# Changing a minibinder against a TetR regulatory protein

The target, a TetR regulatory protein from Hyphomicrobiales: MNKQIKRRRGGPRTFNRDEAIDIAMHLFWRHGYEGVSLNDLTTAIGIAPPSLYAAFGSKAGLYREALDHYSGIPGALFNLEGASTLEDTVSAILRQGADAVTDPAGERGCMVSSGMLQCAEEHAALARVLSERRDMMRETIAQALGRWLNSDRARSLARFLVVVLQGMSVQARDGATREELEDVVQDALLVSLTARKTGTK

The starting minibinder: MYSFYSKKELKVYKSLAKFADEDPEKAKKKFKKLLKKEKNPKILFAIIIIYIGKLAYIFDFKDPKKILKKVLKNKTPIIPF

Predicted starting complex, target first:
Amino acid sequence: MNKQIKRRRGGPRTFNRDEAIDIAMHLFWRHGYEGVSLNDLTTAIGIAPPSLYAAFGSKAGLYREALDHYSGIPGALFNLEGASTLEDTVSAILRQGADAVTDPAGERGCMVSSGMLQCAEEHAALARVLSERRDMMRETIAQALGRWLNSDRARSLARFLVVVLQGMSVQARDGATREELEDVVQDALLVSLTARKTGTK
Amino acid sequence: MYSFYSKKELKVYKSLAKFADEDPEKAKKKFKKLLKKEKNPKILFAIIIIYIGKLAYIFDFKDPKKILKKVLKNKTPIIPF
Repeated sequence: MNKQIKRRRGGPRTFNRDEAIDIAMHLFWRHGYEGVSLNDLTTAIGIAPPSLYAAFGSKAGLYREALDHYSGIPGALFNLEGASTLEDTVSAILRQGADAVTDPAGERGCMVSSGMLQCAEEHAALARVLSERRDMMRETIAQALGRWLNSDRARSLARFLVVVLQGMSVQARDGATREELEDVVQDALLVSLTARKTGTK
Repeated sequence: MYSFYSKKELKVYKSLAKFADEDPEKAKKKFKKLLKKEKNPKILFAIIIIYIGKLAYIFDFKDPKKILKKVLKNKTPIIPF
């Protein structure tokens, strides 16, 4: 979703920092880091390049601000409070993920799950920020599953769930509806609850 | 609308993020102190999110796993997506 900045809010040098970050977040979320030019950013925000650099240091600096901002939106944090079984926990993860990637108030997909997967070598530090965020998600899921599963099974299932979440992010970007993702949720939930002879012993 | 974060929690988040921009070395020290005392799982995850995004690359990505382990031992009911 593209936000329109009204030019009658003063001059190019007077801007709301939080609003600028929100606009940048939506651009980067929709198009990826390398898919958004400095001109795209300055035009959408309604500021000149020197103002952007003074406020954010660089395009990469603005992207880091956008990622931080993204982490505070409703779909960026899954709440497992009240989950009292393995089934409740897995269901909450999968359904909140499906909801987040199809939320009409945001852009399609997840900015973190699909972010910086391929990039020019010069952006390696930024790509590692995204890789660390994806690792954090997987380990947090494994910890949540540890209430019901041994360590090896919890790690294995957490990786499976992250694969499903990341796949749903891509599918949503390609136009999959929440209803179509519900089929994925149902299949993944069934698989997650099925006992296996290995890993749990 | 950030239904996940309360107004007070969002204010804390923004304050910590701004401090990390202004003084990374002092922010790192403050974050380590907060991790020992903070009990709100949303604020604990805010600390690690800010650290990964704003601080880790300055410190050569050496500490994110240690910080995450401290957050996870509180068995938080929150998963960052």

The site has a charged helical face around target R64, E65 and D68, a helical stretch from R128 to Q143 with M136 in its middle, and an extended segment from A76 to E81. The binder lays its helices against the first two and pairs its C-terminal strand with the third.

All structures and effects here are computed, not measured by experiment. Each step alters the template, meaning the best design so far.

## Step 1: F19L/K54R

For F19L/K54R, the prediction is a gain in binding over the starting design. Binder position 19 makes no lasting contact either way, while R54 keeps the lysine's salt bridges to target E65 and D68. Arginine's broad guanidinium may suit these carboxylates better, though neither change is isolated. Elsewhere, binder K65 picks up a salt bridge to target D135. This becomes the template.

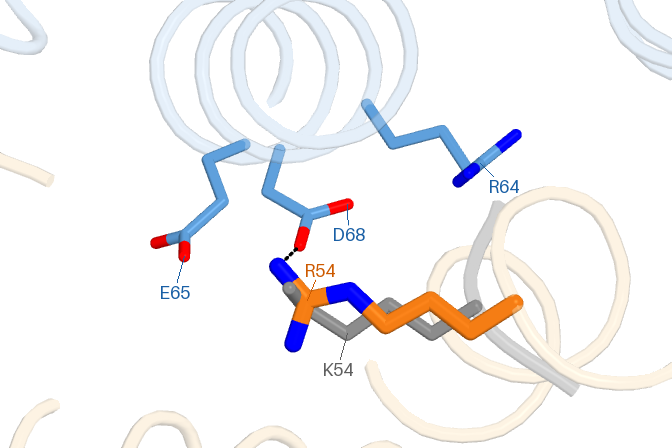
K54R beside target R64, E65 and D68, with the old side chain gray, the new one orange and target residues blue. Here and below, any dashes link polar atoms that lie close in one sampled model; a bond that most other predictions lack is treated as absent in the text.

## Step 2: S3V/I52R/L68M

Consider S3V/I52R/L68M. Predicted affinity falls sharply, and no reliable complex forms. In the template, binder S3 touches target P74, L68 rests on target M136 and E139, and I52 sits among target V129, E132, R133 and M136. I52R is a plausible culprit, since it forces a long, charged side chain into a snug spot beside another arginine.

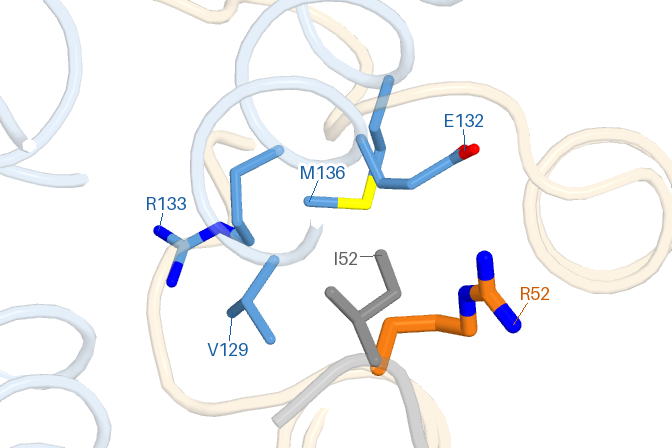
I52R, overlaid on the earlier pose, with target V129, E132, R133 and M136.

## Step 3: I78F

Versus the template, I78F is predicted to bind better. This binder strand residue trades contact with target L77 for contact with N79. Aromatic residues are comfortable in strands, and the ring probably offers the neighboring target strand a broader surface. The gain belongs to this single change, which is kept.

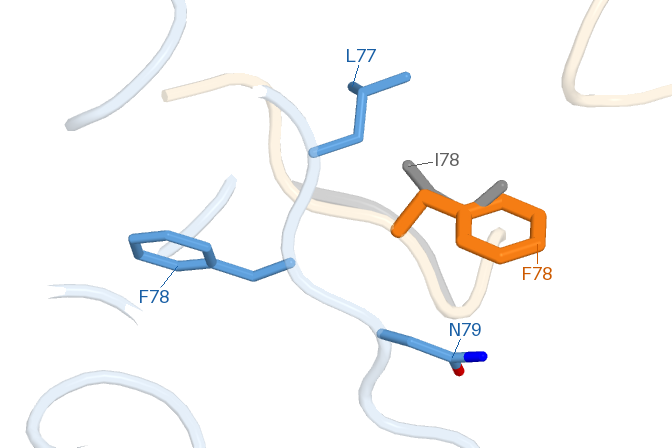
I78F alongside target L77, F78 and N79.

## Step 4: Y2K/Y57N/P64I

Predicted binding with Y2K/Y57N/P64I improves. Binder K2 gives up the tyrosine's contact with target P74, which binder M1 takes over. N57 leaves target R64 and only grazes A125. I64 settles against target E132, which the proline hardly reached. The credit cannot be divided, and all three changes carry forward.

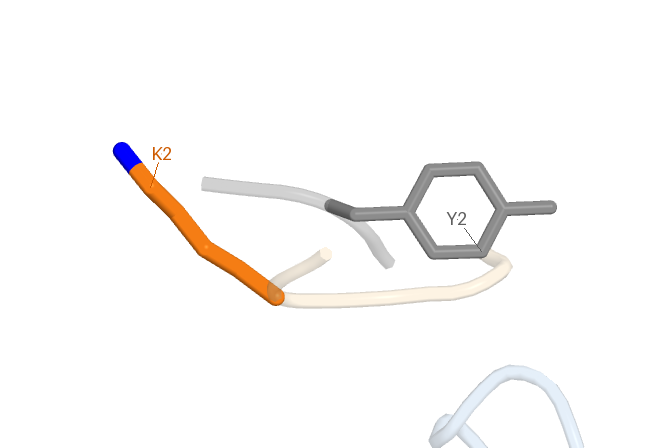
Y2K, with the old binder overlaid on the new pose and no target residue near enough to draw.

## Step 5: I49L/I52Q/I64V/F81N

For I49L/I52Q/I64V/F81N, the computed result is a large loss of binding. Binder L49 loosens from target S71, R133 and M136, Q52 exchanges its packing for a hydrogen bond to target R133, and V64 lets go of target E132. Binder F81 had filled a pocket lined by target A100, V101, C110, M137 and L165, whereas N81 stays near G75 to F78 at the rim. The new hydrogen bonds apparently cannot repay so much lost nonpolar contact.

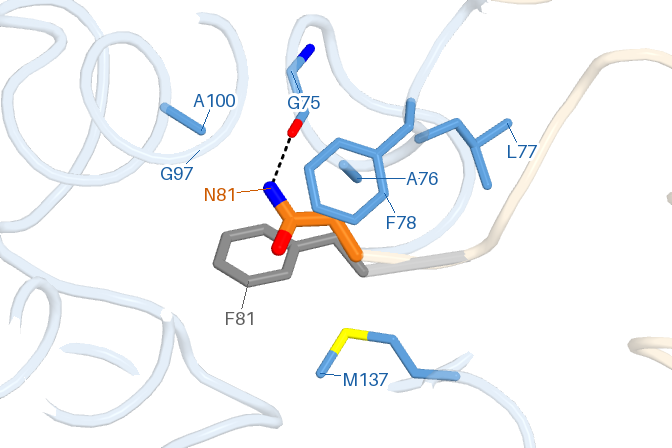
F81N among target G75, A76, F78, A100 and M137.

## Step 6: P77F

Consider P77F. Modelled affinity is greatly lowered. The binder keeps its backbone hydrogen bond to target L80, but the side chain moves from target E81 to L80 and R147. Farther off, binder F61 loses target R128 and I64 loses target E132. Proline may hold the entry to the strand in a shape that lets strand and helices dock together.

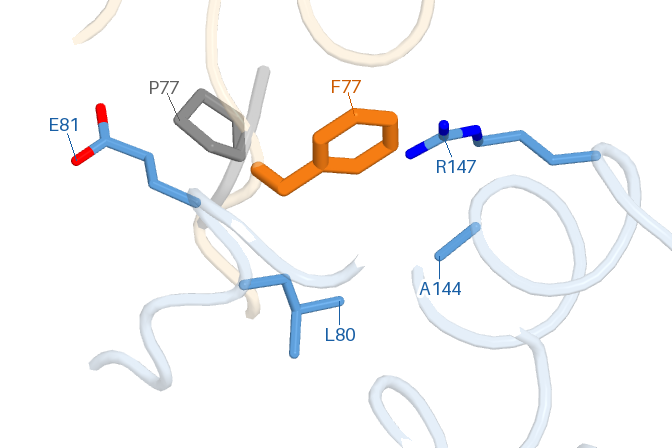
P77F near target L80, E81, A144 and R147.

## Step 7: I48L/F61I/I79L/F81S

Versus the template, I48L/F61I/I79L/F81S is predicted to bind far worse, with no trustworthy docking. Binder I48 had covered target M136, F61 had lain on target R128 and E132, and I79 had nestled among target F78, L80, I93, T140 and I141. Serine cannot fill the pocket occupied by binder F81, a likely cost, although the three reshaped hydrophobic contacts may also contribute.

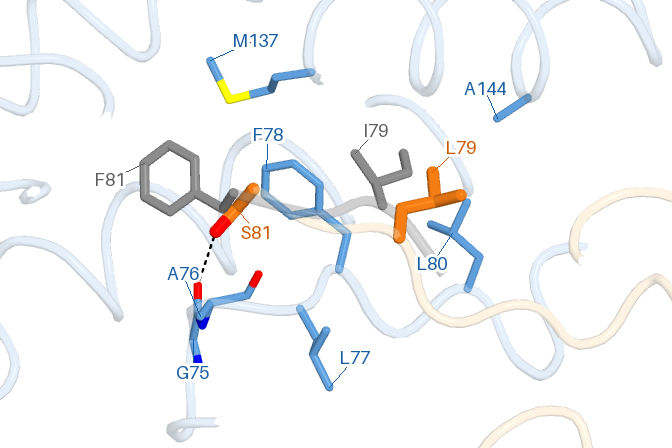
F81S and I79L with target A76, F78, L80 and M137.

## Step 8: F4Y/A17G/R54Y/L72A

Predicted binding with F4Y/A17G/R54Y/L72A worsens greatly, and the placement becomes uncertain. Binder R54 had paired with target D68, which A17 brushed, while F4 lay on target L77 and L72 on target T140 and Q143. Losing the charge pair could matter, as could a flexible glycine in the binder's first helix.

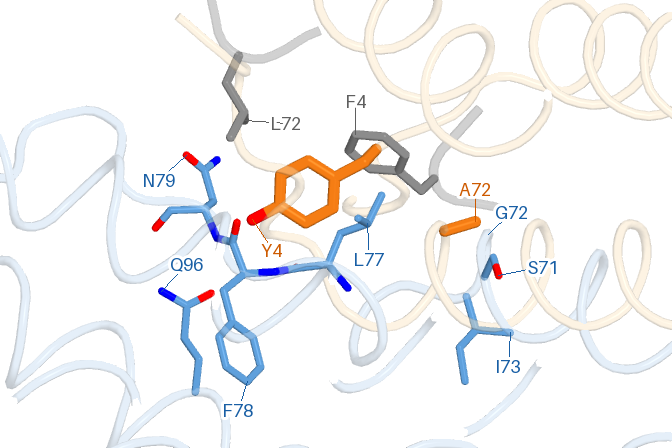
F4Y and L72A, overlaid on the earlier pose, with target G72, L77 and N79 among the residues drawn.

## Step 9: F45M/R54K

For F45M/R54K, the prediction is a loss of binding relative to the template. Binder position 45 only skims target T140 with either residue. K54 bridges to target E65 and D68, where R54 now reaches only D68, so the contacts do not explain the loss. Together with step 1 this suggests a preference for arginine, though both comparisons include another change.

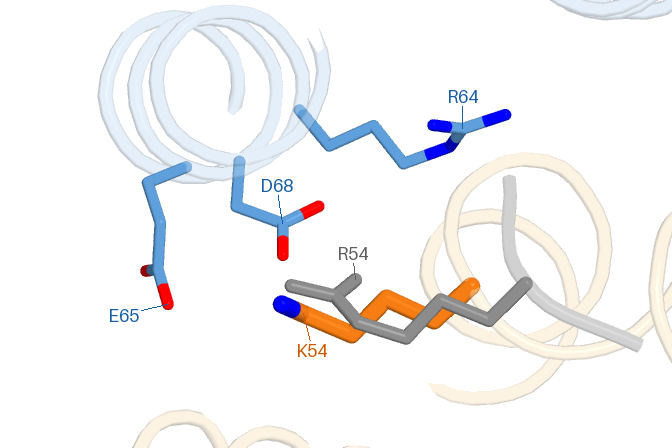
R54K beside target R64, E65 and D68.

## Step 10: Y13F/D63E/I64P/L72A

Consider Y13F/D63E/I64P/L72A. Predicted affinity is about the same, and the template stays. Binder F13 still lies against target D68 without the hydrogen bond, position 63 remains out of contact, P64 releases target E132, and A72 keeps target Q143 but not T140. New contacts, including a hydrogen bond from binder N57 to the target A125 backbone, may compensate.

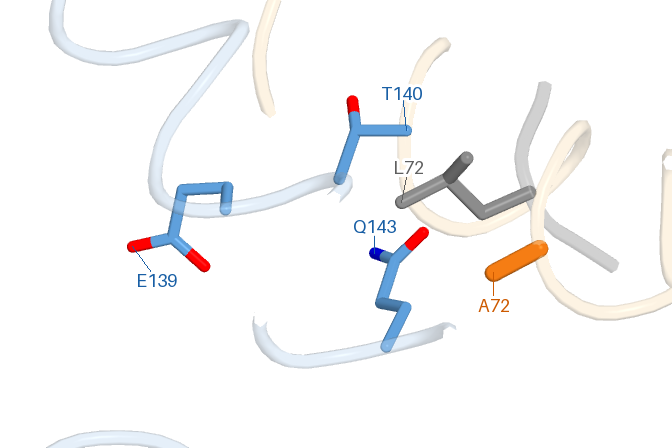
L72A next to target E139, T140 and Q143.

## Step 11: A56V

Versus the template, A56V is expected to bind worse. Valine reaches target V129 and E132, which alanine did not, and binder N57 engages target A125, but binder I64 loses E132. In this setting the extra bulk may displace a neighbor, and valine is also a poorer helix former than alanine.

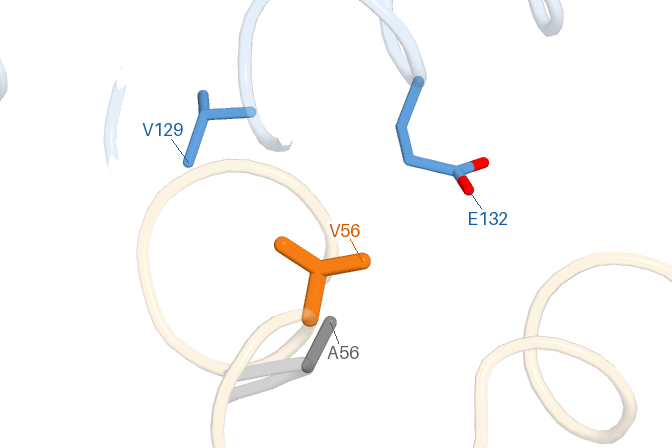
A56V facing target V129 and E132.

## Step 12: A17V/F61Y/F81E

Predicted binding with A17V/F61Y/F81E deteriorates badly, leaving no dependable model of the complex. Binder position 17 gains bulk near target D68, and position 61 gains a hydroxyl near target R128 and E132. The likeliest problem is F81E, because burying a carboxylate in a nonpolar pocket strips away its water without supplying a partner.

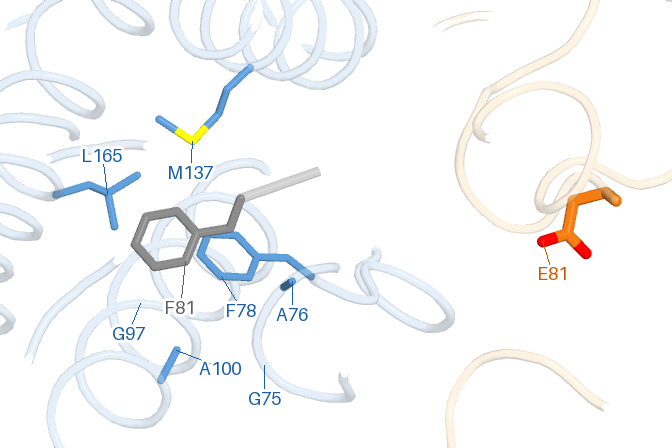
F81E, overlaid on the earlier pose, with target F78, A100, M137 and L165.

## Step 13: A46G

For A46G, the computed result is a large loss of binding. Neither residue makes lasting contact with the target, and the only lost contact is between binder P80 and target L77, too little to explain the drop. Glycine may destabilize the binder's third helix, which presents I48, I49, I52 and R54.

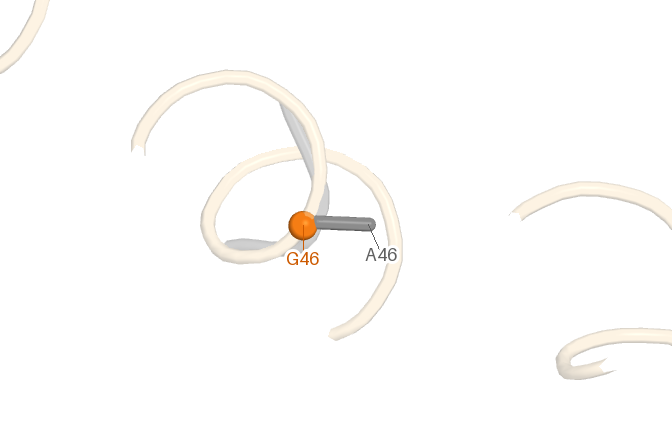
A46G, with no target residue near enough to draw.

## Step 14: K14R/I52L/K65E

Consider K14R/I52L/K65E. Predicted affinity is much lower. Binder R14 preserves the salt bridge to target D18, but L52 retains only target M136, losing V129, E132 and R133. Binder I48, F61 and I64 also shed contacts, suggesting that isoleucine's shape helps seat the helices. K65E is another suspect, as it puts a negative charge near target E139.

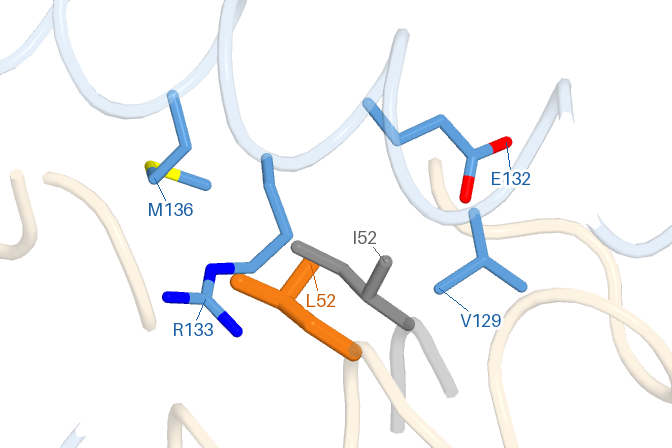
I52L among target V129, E132, R133 and M136.

## Step 15: Y13A/N57R/L68Y

Versus the template, Y13A/N57R/L68Y is predicted to bind much worse. Binder A13 abandons target D68, and R57 brings a positive charge close to target R64. Binder Y68 keeps target M136 and hydrogen bonds to T140, but the salt bridge from binder K14 to target D18 disappears. Charge repulsion and a loosened first helix could both contribute.

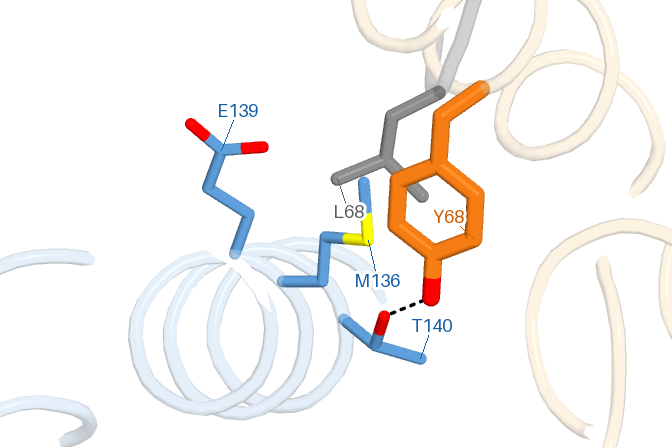
L68Y beside target M136, E139 and T140.

## Step 16: K32L/I48M/I49N/A56V

Predicted binding with K32L/I48M/I49N/A56V improves. Binder position 32 stays away from the target, M48 keeps target M136 covered, and N49 replaces nonpolar packing with a hydrogen bond to target S71. V56 lies on target E132 and hydrogen bonds through its backbone to target R128, while binder N57 engages target A125. A56V alone was unfavorable, so its effect seems to depend on its neighbors, or the other changes outweigh it. All four enter the template.

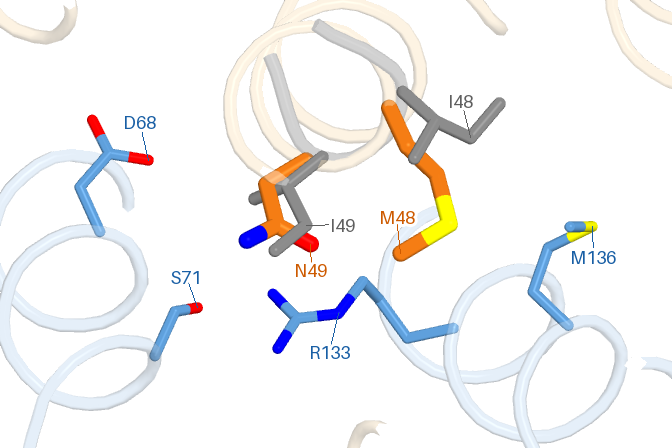
I49N and I48M with target D68, S71, R133 and M136.

## Step 17: K2R/I52L/R54Q/N57K

For K2R/I52L/R54Q/N57K, the prediction is a large loss of binding, with no convincing pose. Binder K2 had only brushed target G72 and P74, but the other changes disturb substantial contacts. Leucine again replaces the close-fitting I52, Q54 cannot form a salt bridge with target D68, and K57 removes the asparagine that bonded to the target A125 backbone.

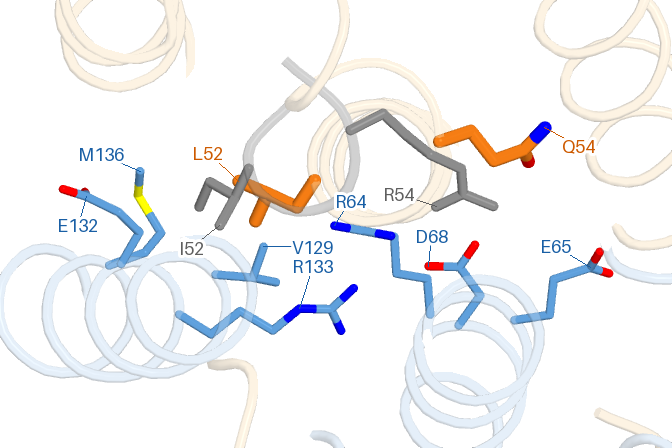
I52L and R54Q with target R64, D68, V129, E132, R133 and M136.

## The final design

The best design comes from step 16 and carries Y2K/F19L/K32L/I48M/I49N/K54R/A56V/Y57N/P64I/I78F. It is predicted to bind far better than the start, with a confidently modelled interface.

Its sequence: MKSFYSKKELKVYKSLAKLADEDPEKAKKKFLKLLKKEKNPKILFAIMNIYIGRLVNIFDFKDIKKILKKVLKNKTPFIPF

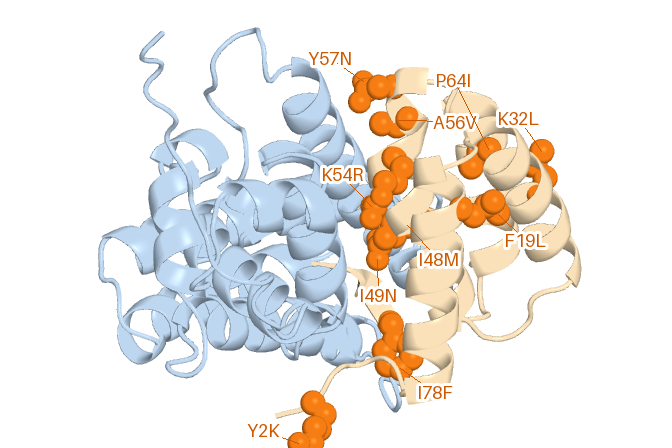
The final complex, with the target pale blue, the binder pale orange and side chains that differ from the start as orange spheres.

## What this target wants

The predictions favor a binder strand paired with target A76 to L80, with proline at 77, phenylalanine at 78, isoleucine at 79 and phenylalanine at 81 filling the nonpolar pocket. Single changes support positions 77 and 78. Every polar replacement of F81 fares badly, though always alongside other changes.

On the binder's helices, the predictions favor isoleucine at 52 against target V129 to M136, a nonpolar residue at 48 over M136, and a positive charge at 54, probably arginine, facing D68. The best design also has asparagines at 49 and 57 bonding to target S71 and A125, F61 against target E132 and M136, and lysines at 14, 65 and 69 meeting target acids.

They argue against glycine at binder position 46, polar residues at 52 and 81, and probably a positive charge at 57 near target R64. Even leucine at 52 appears only in poorly performing variants, and an added contact is no assurance of stronger predicted binding when it comes at a neighbor's expense.